# Minibinder mutations against MutT4

The target is the bacterial mutator protein MutT4.

Target sequence: MTRTHSDSDEFSAGGVVVRHFRGRPFICAVEPRAGVLALPKGHVEPGETPLEAAVREVREETGLTVEPLEEIGDTRYWYTRGGRKVSKRVVFFLCRYRSGALRDYDRSEVLGAQWLPLDEAPERLSYPGERKIAARARELVARQWPQEPCGR

Starting binder sequence: MADYDNSPQNKRADKKADEFVKELDKKGITSKEGIKKALKKEIKKFKKDDKELYHLYVLAAYAEDQIKKGANSSEVIDFFEELAKELLQ

Here is the predicted structure of the unmutated complex.
Amino acid sequence: MTRTHSDSDEFSAGGVVVRHFRGRPFICAVEPRAGVLALPKGHVEPGETPLEAAVREVREETGLTVEPLEEIGDTRYWYTRGGRKVSKRVVFFLCRYRSGALRDYDRSEVLGAQWLPLDEAPERLSYPGERKIAARARELVARQWPQEPCGR
Amino acid sequence: MADYDNSPQNKRADKKADEFVKELDKKGITSKEGIKKALKKEIKKFKKDDKELYHLYVLAAYAEDQIKKGANSSEVIDFFEELAKELLQ
């Protein structure tokens, strides 16, 4: 049951960008504000699919060009704005790294960006929902990029 | 077959990172300050666009080595995140 967009005040999309170093998966994490470690994400714009928004937001925040692979899942949270409760739903896509240097992230969008080992992400990301997304991503990556014997 | 790590730049960075970690072992360099000093020297040999790549391969190779020896992976990653802020800015 996946009607992620119709039941929230704000709808965003983001990416879990995977890149391997020595066969070990790393993901892109950003610091949207001091003390917060999060996945790159932003609003889905008119005329845009959530998948397109995820790719665009990853590029805008991190400078990375990525290939989307599949939907991981979504998370929902609530916050108060002007005395009103606002709901937000963010859908996340598993993405393969294609190009770009993370050190060249957009400093007008985020305070920092880093490649983080995927195995550490469920413990290090600040938001509970994104921790769950990272854990799910770890399961998907293990299935899609099995690191079995090479050269055979 | 995944081709995400097959570029000449990735292969060179991987090889150099492997050599670096082996050299640390050979020389018995285990302190954070010693590792930082050694890495700072090696990373200067890379052109700007390849420094981040090399650093990440060193992180991966060093973490792999240290975890086999019983080290806490989170501490290794914290250390290299700190190094990246200093060496890649």

Every structure and binding effect here is a computer prediction, not a measurement.

## Leu53→Phe + Leu56→Ser

Problem: How do Leu53→Phe + Leu56→Ser affect the bound state?

Solution: It is predicted to be destabilised, so the starting design remains the current lead. Binder Leu56 rests against target Phe21 and Trp115, while Leu53 only grazes target Arg19 and Phe21. The variant cannot be placed reliably. Losing leucine's hydrophobic cover over the aromatic rings is a plausible cause, but neither mutation is tested alone.

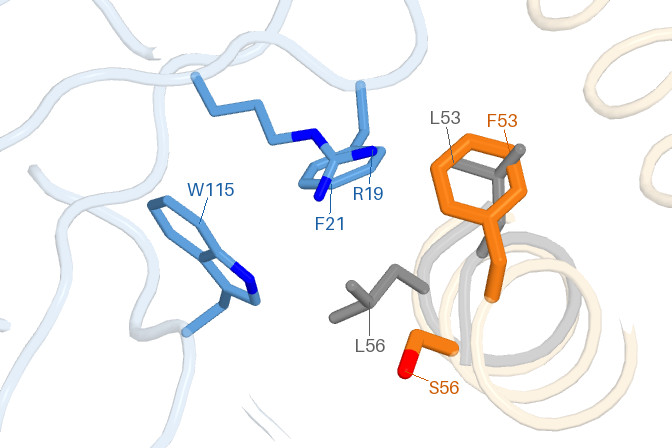
Leu53→Phe + Leu56→Ser overlaid on the earlier pose, with old side chains gray, new ones orange, and target Arg19, Phe21 and Trp115 blue. Each close-up shows one of several predicted models, with close polar atoms joined by dashes; the discussion ignores those that don't recur across predictions.

## Asp5→Gln

Problem: Which direction does binding move with Asp5→Gln?

Solution: Downward, in the prediction, so the current lead stands. Asp5, in a binder loop, lies against target His20. Glutamine is longer and uncharged, but with no dependable pose for it, the contacts do not explain the drop.

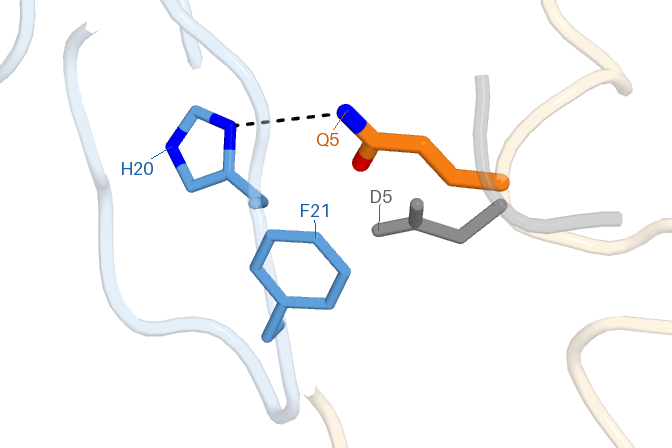
Asp5→Gln beside target His20 and Phe21.

## Ala60→Asp + Leu88→Gln

Problem: How would you rate Ala60→Asp + Leu88→Gln?

Solution: Most likely harmful to predicted binding, and both are dropped. Ala60, on binder helix 3, nestles among target Phe21, Arg22 and Phe26, whereas binder Leu88 has no lasting target contact. The variant's placement is uncertain. Burying a carboxylate beside aromatic rings may be costly, though Gln88 could share the blame.

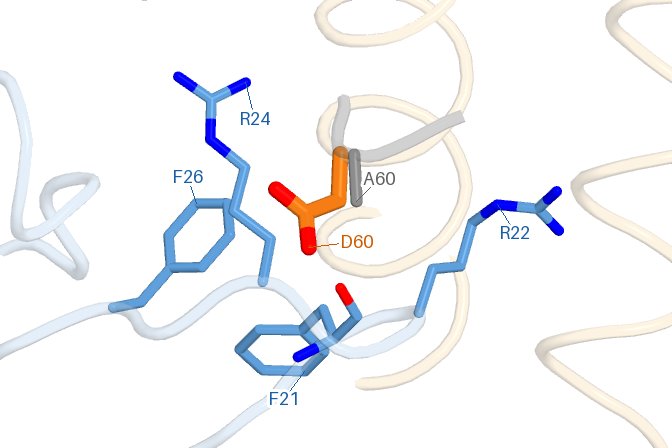
Ala60→Asp overlaid on the earlier pose, with target Phe21, Arg22, Arg24 and Phe26.

## Leu59→Tyr + Glu81→Ala

Problem: Is the Leu59→Tyr + Glu81→Ala design better, worse or a tie?

Solution: Better, as modelled, and it becomes the current lead. Binder Leu59 meets target Phe26; tyrosine keeps that contact and reaches target Pro117. Binder Glu81 hydrogen-bonds to target Gln114, which alanine hardly reaches. Binder Glu52 also gains contact with target Ala101. The broad ring may outweigh the lost bond, but this pair cannot separate the effects.

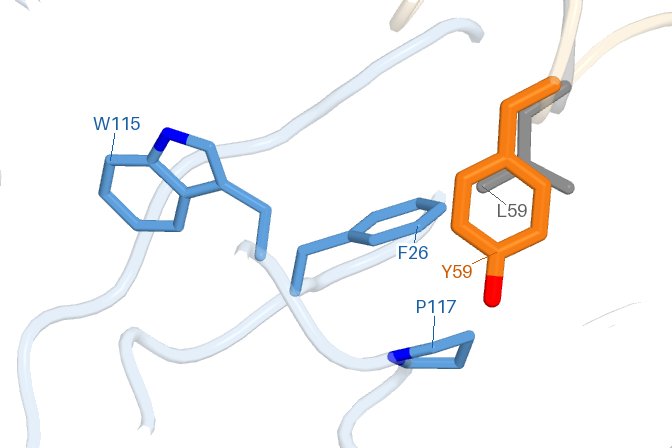
Leu59→Tyr with target Phe26, Trp115 and Pro117.

## Ala60→Leu

Problem: What does Ala60→Leu do to the bound state?

Solution: The modelled complex is destabilised, so alanine stays. Its methyl group sits against target Phe21 and Arg22, while leucine yields no trustworthy pose. Since leucine is also hydrophobic, lack of room is the likely trouble.

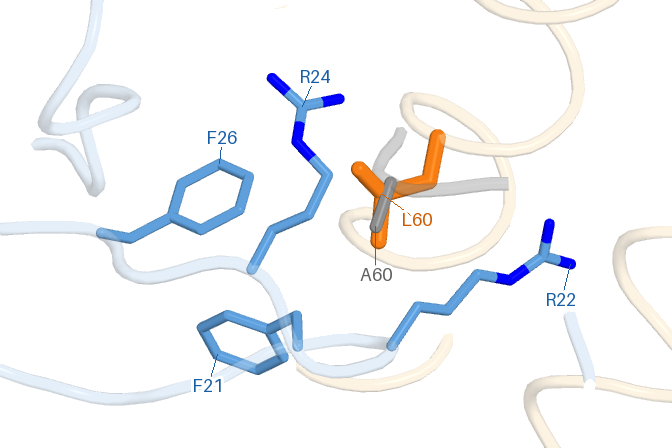
Ala60→Leu among target Phe21, Arg22, Arg24 and Phe26.

## Tyr4→Lys

Problem: Which way does binding move with Tyr4→Lys?

Solution: Predicted binding stays about flat, and tyrosine is retained. Binder Tyr4 leans on target His20 and hydrogen-bonds to target Trp145; lysine merely brushes target Arg98. These loop contacts therefore seem to contribute little.

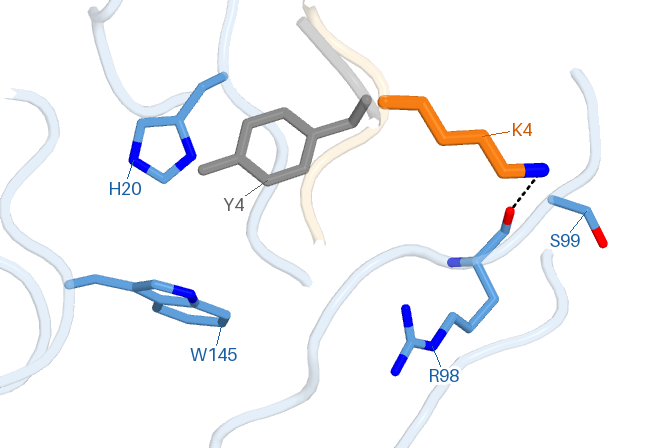
Tyr4→Lys with target His20, Arg98, Ser99 and Trp145.

## Glu64→Arg + Lys85→Ile

Problem: How do Glu64→Arg + Lys85→Ile rate as a modification?

Solution: Very harmful, by prediction, and neither is kept. In the current lead, salt bridges join binder Glu64 to target Arg22 and binder Lys85 to target Glu31. The variant finds no convincing pose. Arginine would face another positive charge, and isoleucine cannot form a salt bridge, so either or both could be responsible.

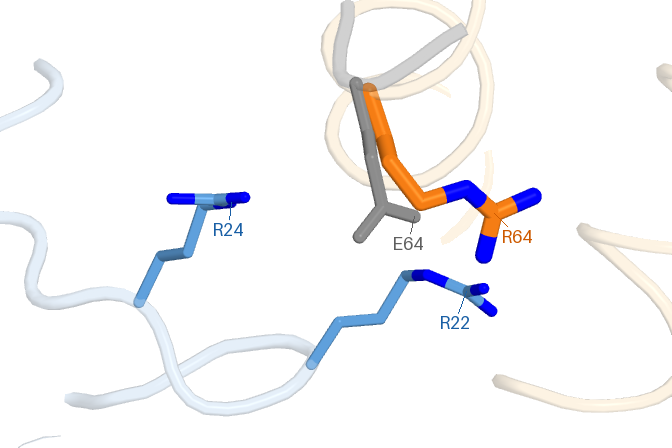
Glu64→Arg overlaid on the earlier pose, with target Arg22 and Arg24.

## Gln89→His

Problem: Which tag fits Gln89→His: better, worse or tie?

Solution: Roughly a tie in computed binding, leaving the current lead unchanged. The binder's terminal Gln89 only skims target Arg107, and histidine makes no persistent contact. This position is probably too peripheral to matter much.

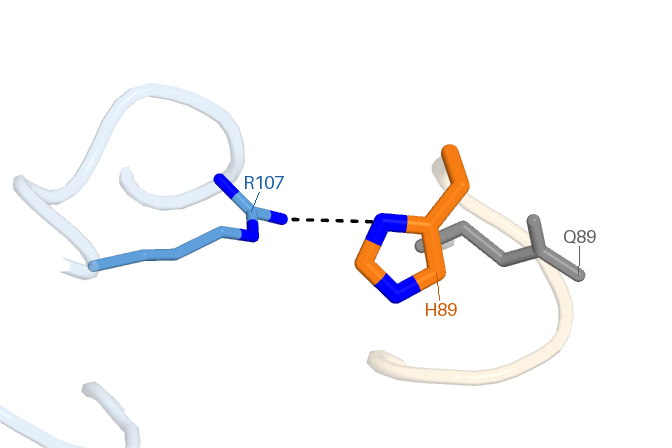
Gln89→His with target Arg107.

## Asp5→Gln alongside Tyr59 and Ala81

Problem: How does Asp5→Gln affect the bound state when the binder carries Tyr59 and Ala81?

Solution: It is predicted to be stabilised, and this design becomes the current lead. Here binder Asp5 scarcely reaches target His20 and Gly23, whereas glutamine settles against His20. Binder Tyr4 shifts its packing from target His20 to Tyr97. The same mutation fares worse in the starting design, so its value may depend on how the loop sits; the contacts do not fully explain the reversal.

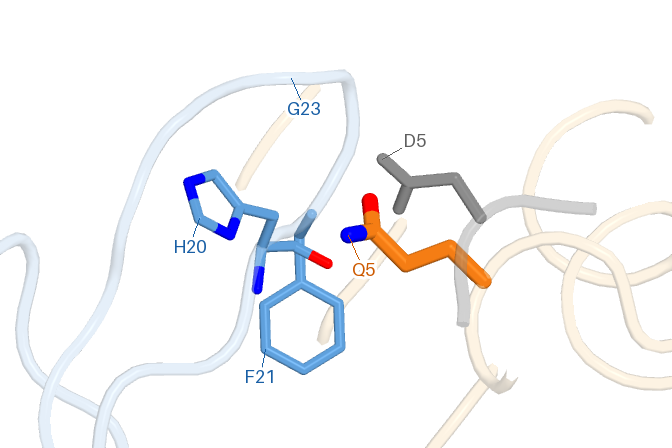
Asp5→Gln with target His20, Phe21 and Gly23.

## Ser73→Lys + Asp78→Glu

Problem: Where does binding go with Ser73→Lys + Asp78→Glu?

Solution: Sharply downward in the model, so both are discarded. On binder helix 4, Ser73 hydrogen-bonds to target Glu120 and Asp78 forms a salt bridge with target Arg124. No reliable pose emerges for the variant. Both new charges look complementary, so the longer side chains may spoil the geometry, though their separate effects are unknown.

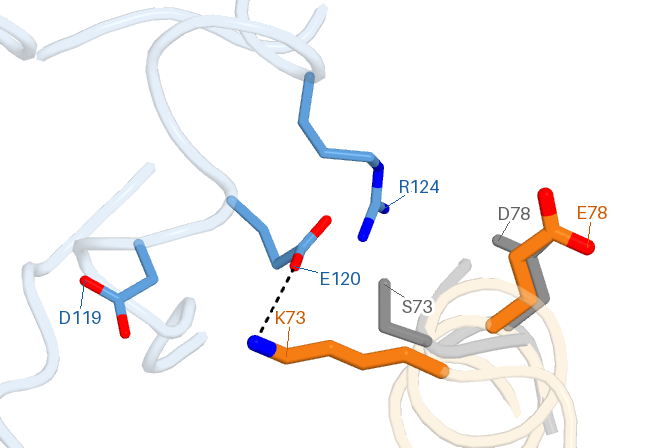
Ser73→Lys + Asp78→Glu with target Asp119, Glu120 and Arg124.

## Tyr59→Val

Problem: How would you rate Tyr59→Val?

Solution: Most likely harmful to modelled binding, so tyrosine stays. Its ring covers target Phe26 and Pro117, while valine hardly reaches Phe26. Binder Glu52 loses its hydrogen bond to the backbone of target Arg103, and binder Ser74 switches its bond from target Arg124 to Glu120. Valine appears too short to fill this space.

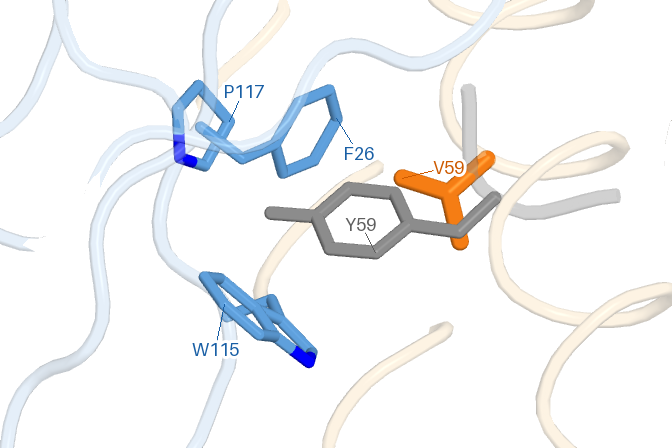
Tyr59→Val with target Phe26, Trp115 and Pro117.

## Glu52→Asn

Problem: Is Glu52→Asn better, worse or a tie?

Solution: Far worse in predicted binding, and it is not kept. Binder Glu52 lies against target Ala101 and Leu102 and hydrogen-bonds to the backbone of target Leu102 and Arg103. The variant cannot be positioned with confidence. Shorter and neutral, asparagine probably cannot hold this loop as the carboxylate does.

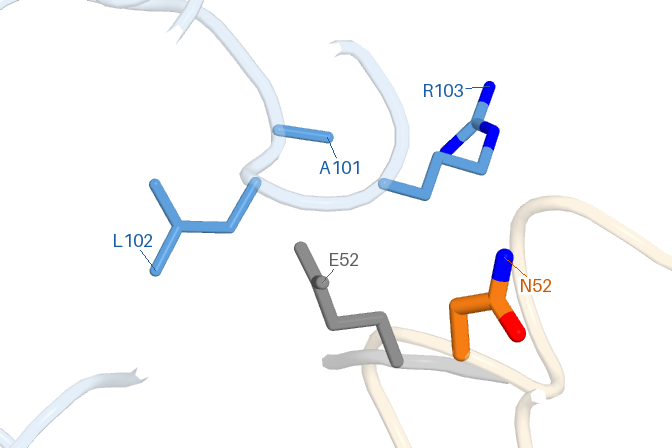
Glu52→Asn overlaid on the earlier pose, with target Ala101, Leu102 and Arg103.

## Ala60→Ser

Problem: How would you characterise the impact of Ala60→Ser on the bound state?

Solution: It is computed to be destabilised, so alanine remains. In the current lead, Ala60 touches target Arg22 and Phe26. Serine contacts target Phe21 and Arg22 and hydrogen-bonds to the Phe21 backbone, but gives up Phe26. Binder Gln5 gains a bond to the backbone of target His20, while binder Glu52 loses one to target Arg103, and binder Ser74 and Ile77 let go of target Arg124. Together with the aspartate and leucine designs, this suggests that position 60 must be both small and nonpolar.

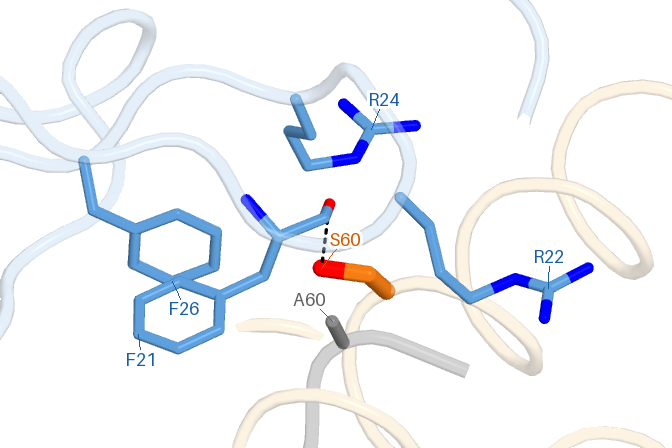
Ala60→Ser among target Phe21, Arg22, Arg24 and Phe26.

## Ala63→Phe

Problem: Which direction does binding move with Ala63→Phe?

Solution: Strongly upward, as predicted, making this the current lead. Binder Ala63 has no consistent target contact, but phenylalanine spans target Arg24, Pro117 and Glu120. Binder Glu52 gains a salt bridge with target Arg103 and binder Ile77 meets target Leu116, while binder Tyr59 leaves target Pro117. The ring probably fills vacant space against the proline and the nonpolar stems of the charged side chains.

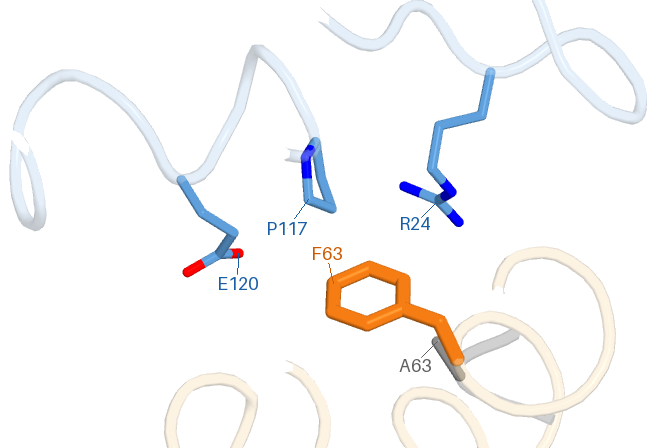
Ala63→Phe with target Arg24, Pro117 and Glu120.

## Ser73→Asp

Problem: How does Ser73→Asp rate as a modification?

Solution: Very harmful to expected binding, so serine stays. Its hydroxyl hydrogen-bonds to target Glu120; aspartate still touches that residue but brings negative charges together. Repulsion is the likely cause here. The Lys73 design also fares badly, albeit with a second mutation, so size may matter as well as charge.

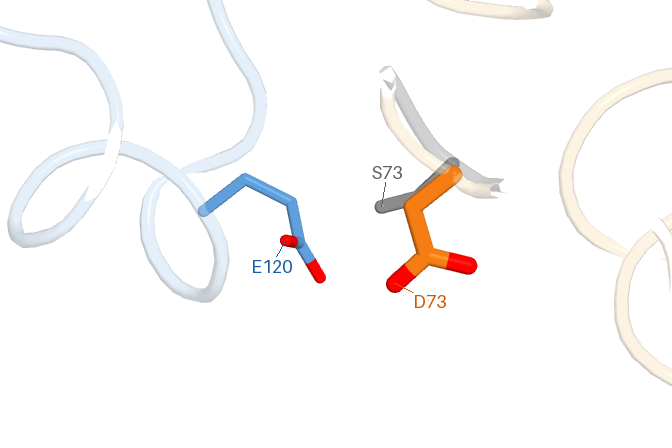
Ser73→Asp beside target Glu120.

## The resulting design

The best design carries Asp5→Gln + Leu59→Tyr + Ala63→Phe + Glu81→Ala. It is predicted to bind far better than the start, with a confidently modelled interface.

Final sequence: MADYQNSPQNKRADKKADEFVKELDKKGITSKEGIKKALKKEIKKFKKDDKELYHLYVYAAYFEDQIKKGANSSEVIDFFAELAKELLQ

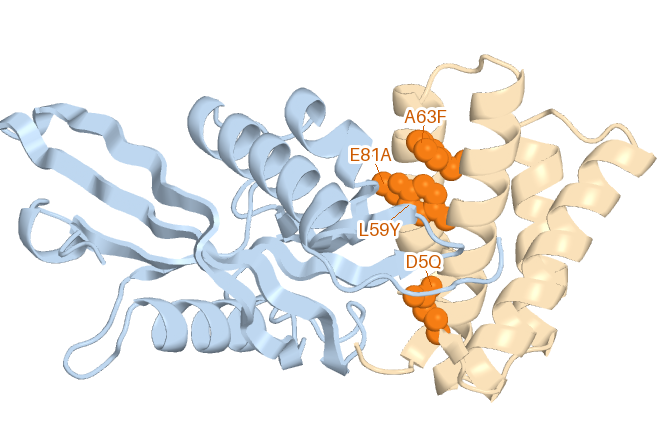
The whole final complex, with the target pale blue, the binder pale orange and side chains that differ from the start as orange spheres.

## What MutT4 wants from a binder

The predictions favor a hydrophobic centre on binder helix 3: Leu56 against target Phe21 and Trp115, a small nonpolar Ala60, a large Tyr59 on target Phe26, and an aromatic Phe63 over target Arg24, Pro117 and Glu120.

Around it, they favor acidic binder residues facing target arginines: Glu52 at the Arg103 loop, Glu64 at Arg22 and Asp78 at Arg124. A small, neutral hydrogen-bond donor suits binder position 73, opposite target Glu120. The evidence for binder Leu56, Glu64 and Asp78 comes from paired mutations and is less certain. Binder positions 4 and 89 tolerate the changes tried, while Gln5 depends on its context.

The predictions argue against bulk or polarity at binder position 60, shortening 52 or 59, lengthening 73 and 78 together, and placing like charges opposite target Glu120 or, probably, Arg22.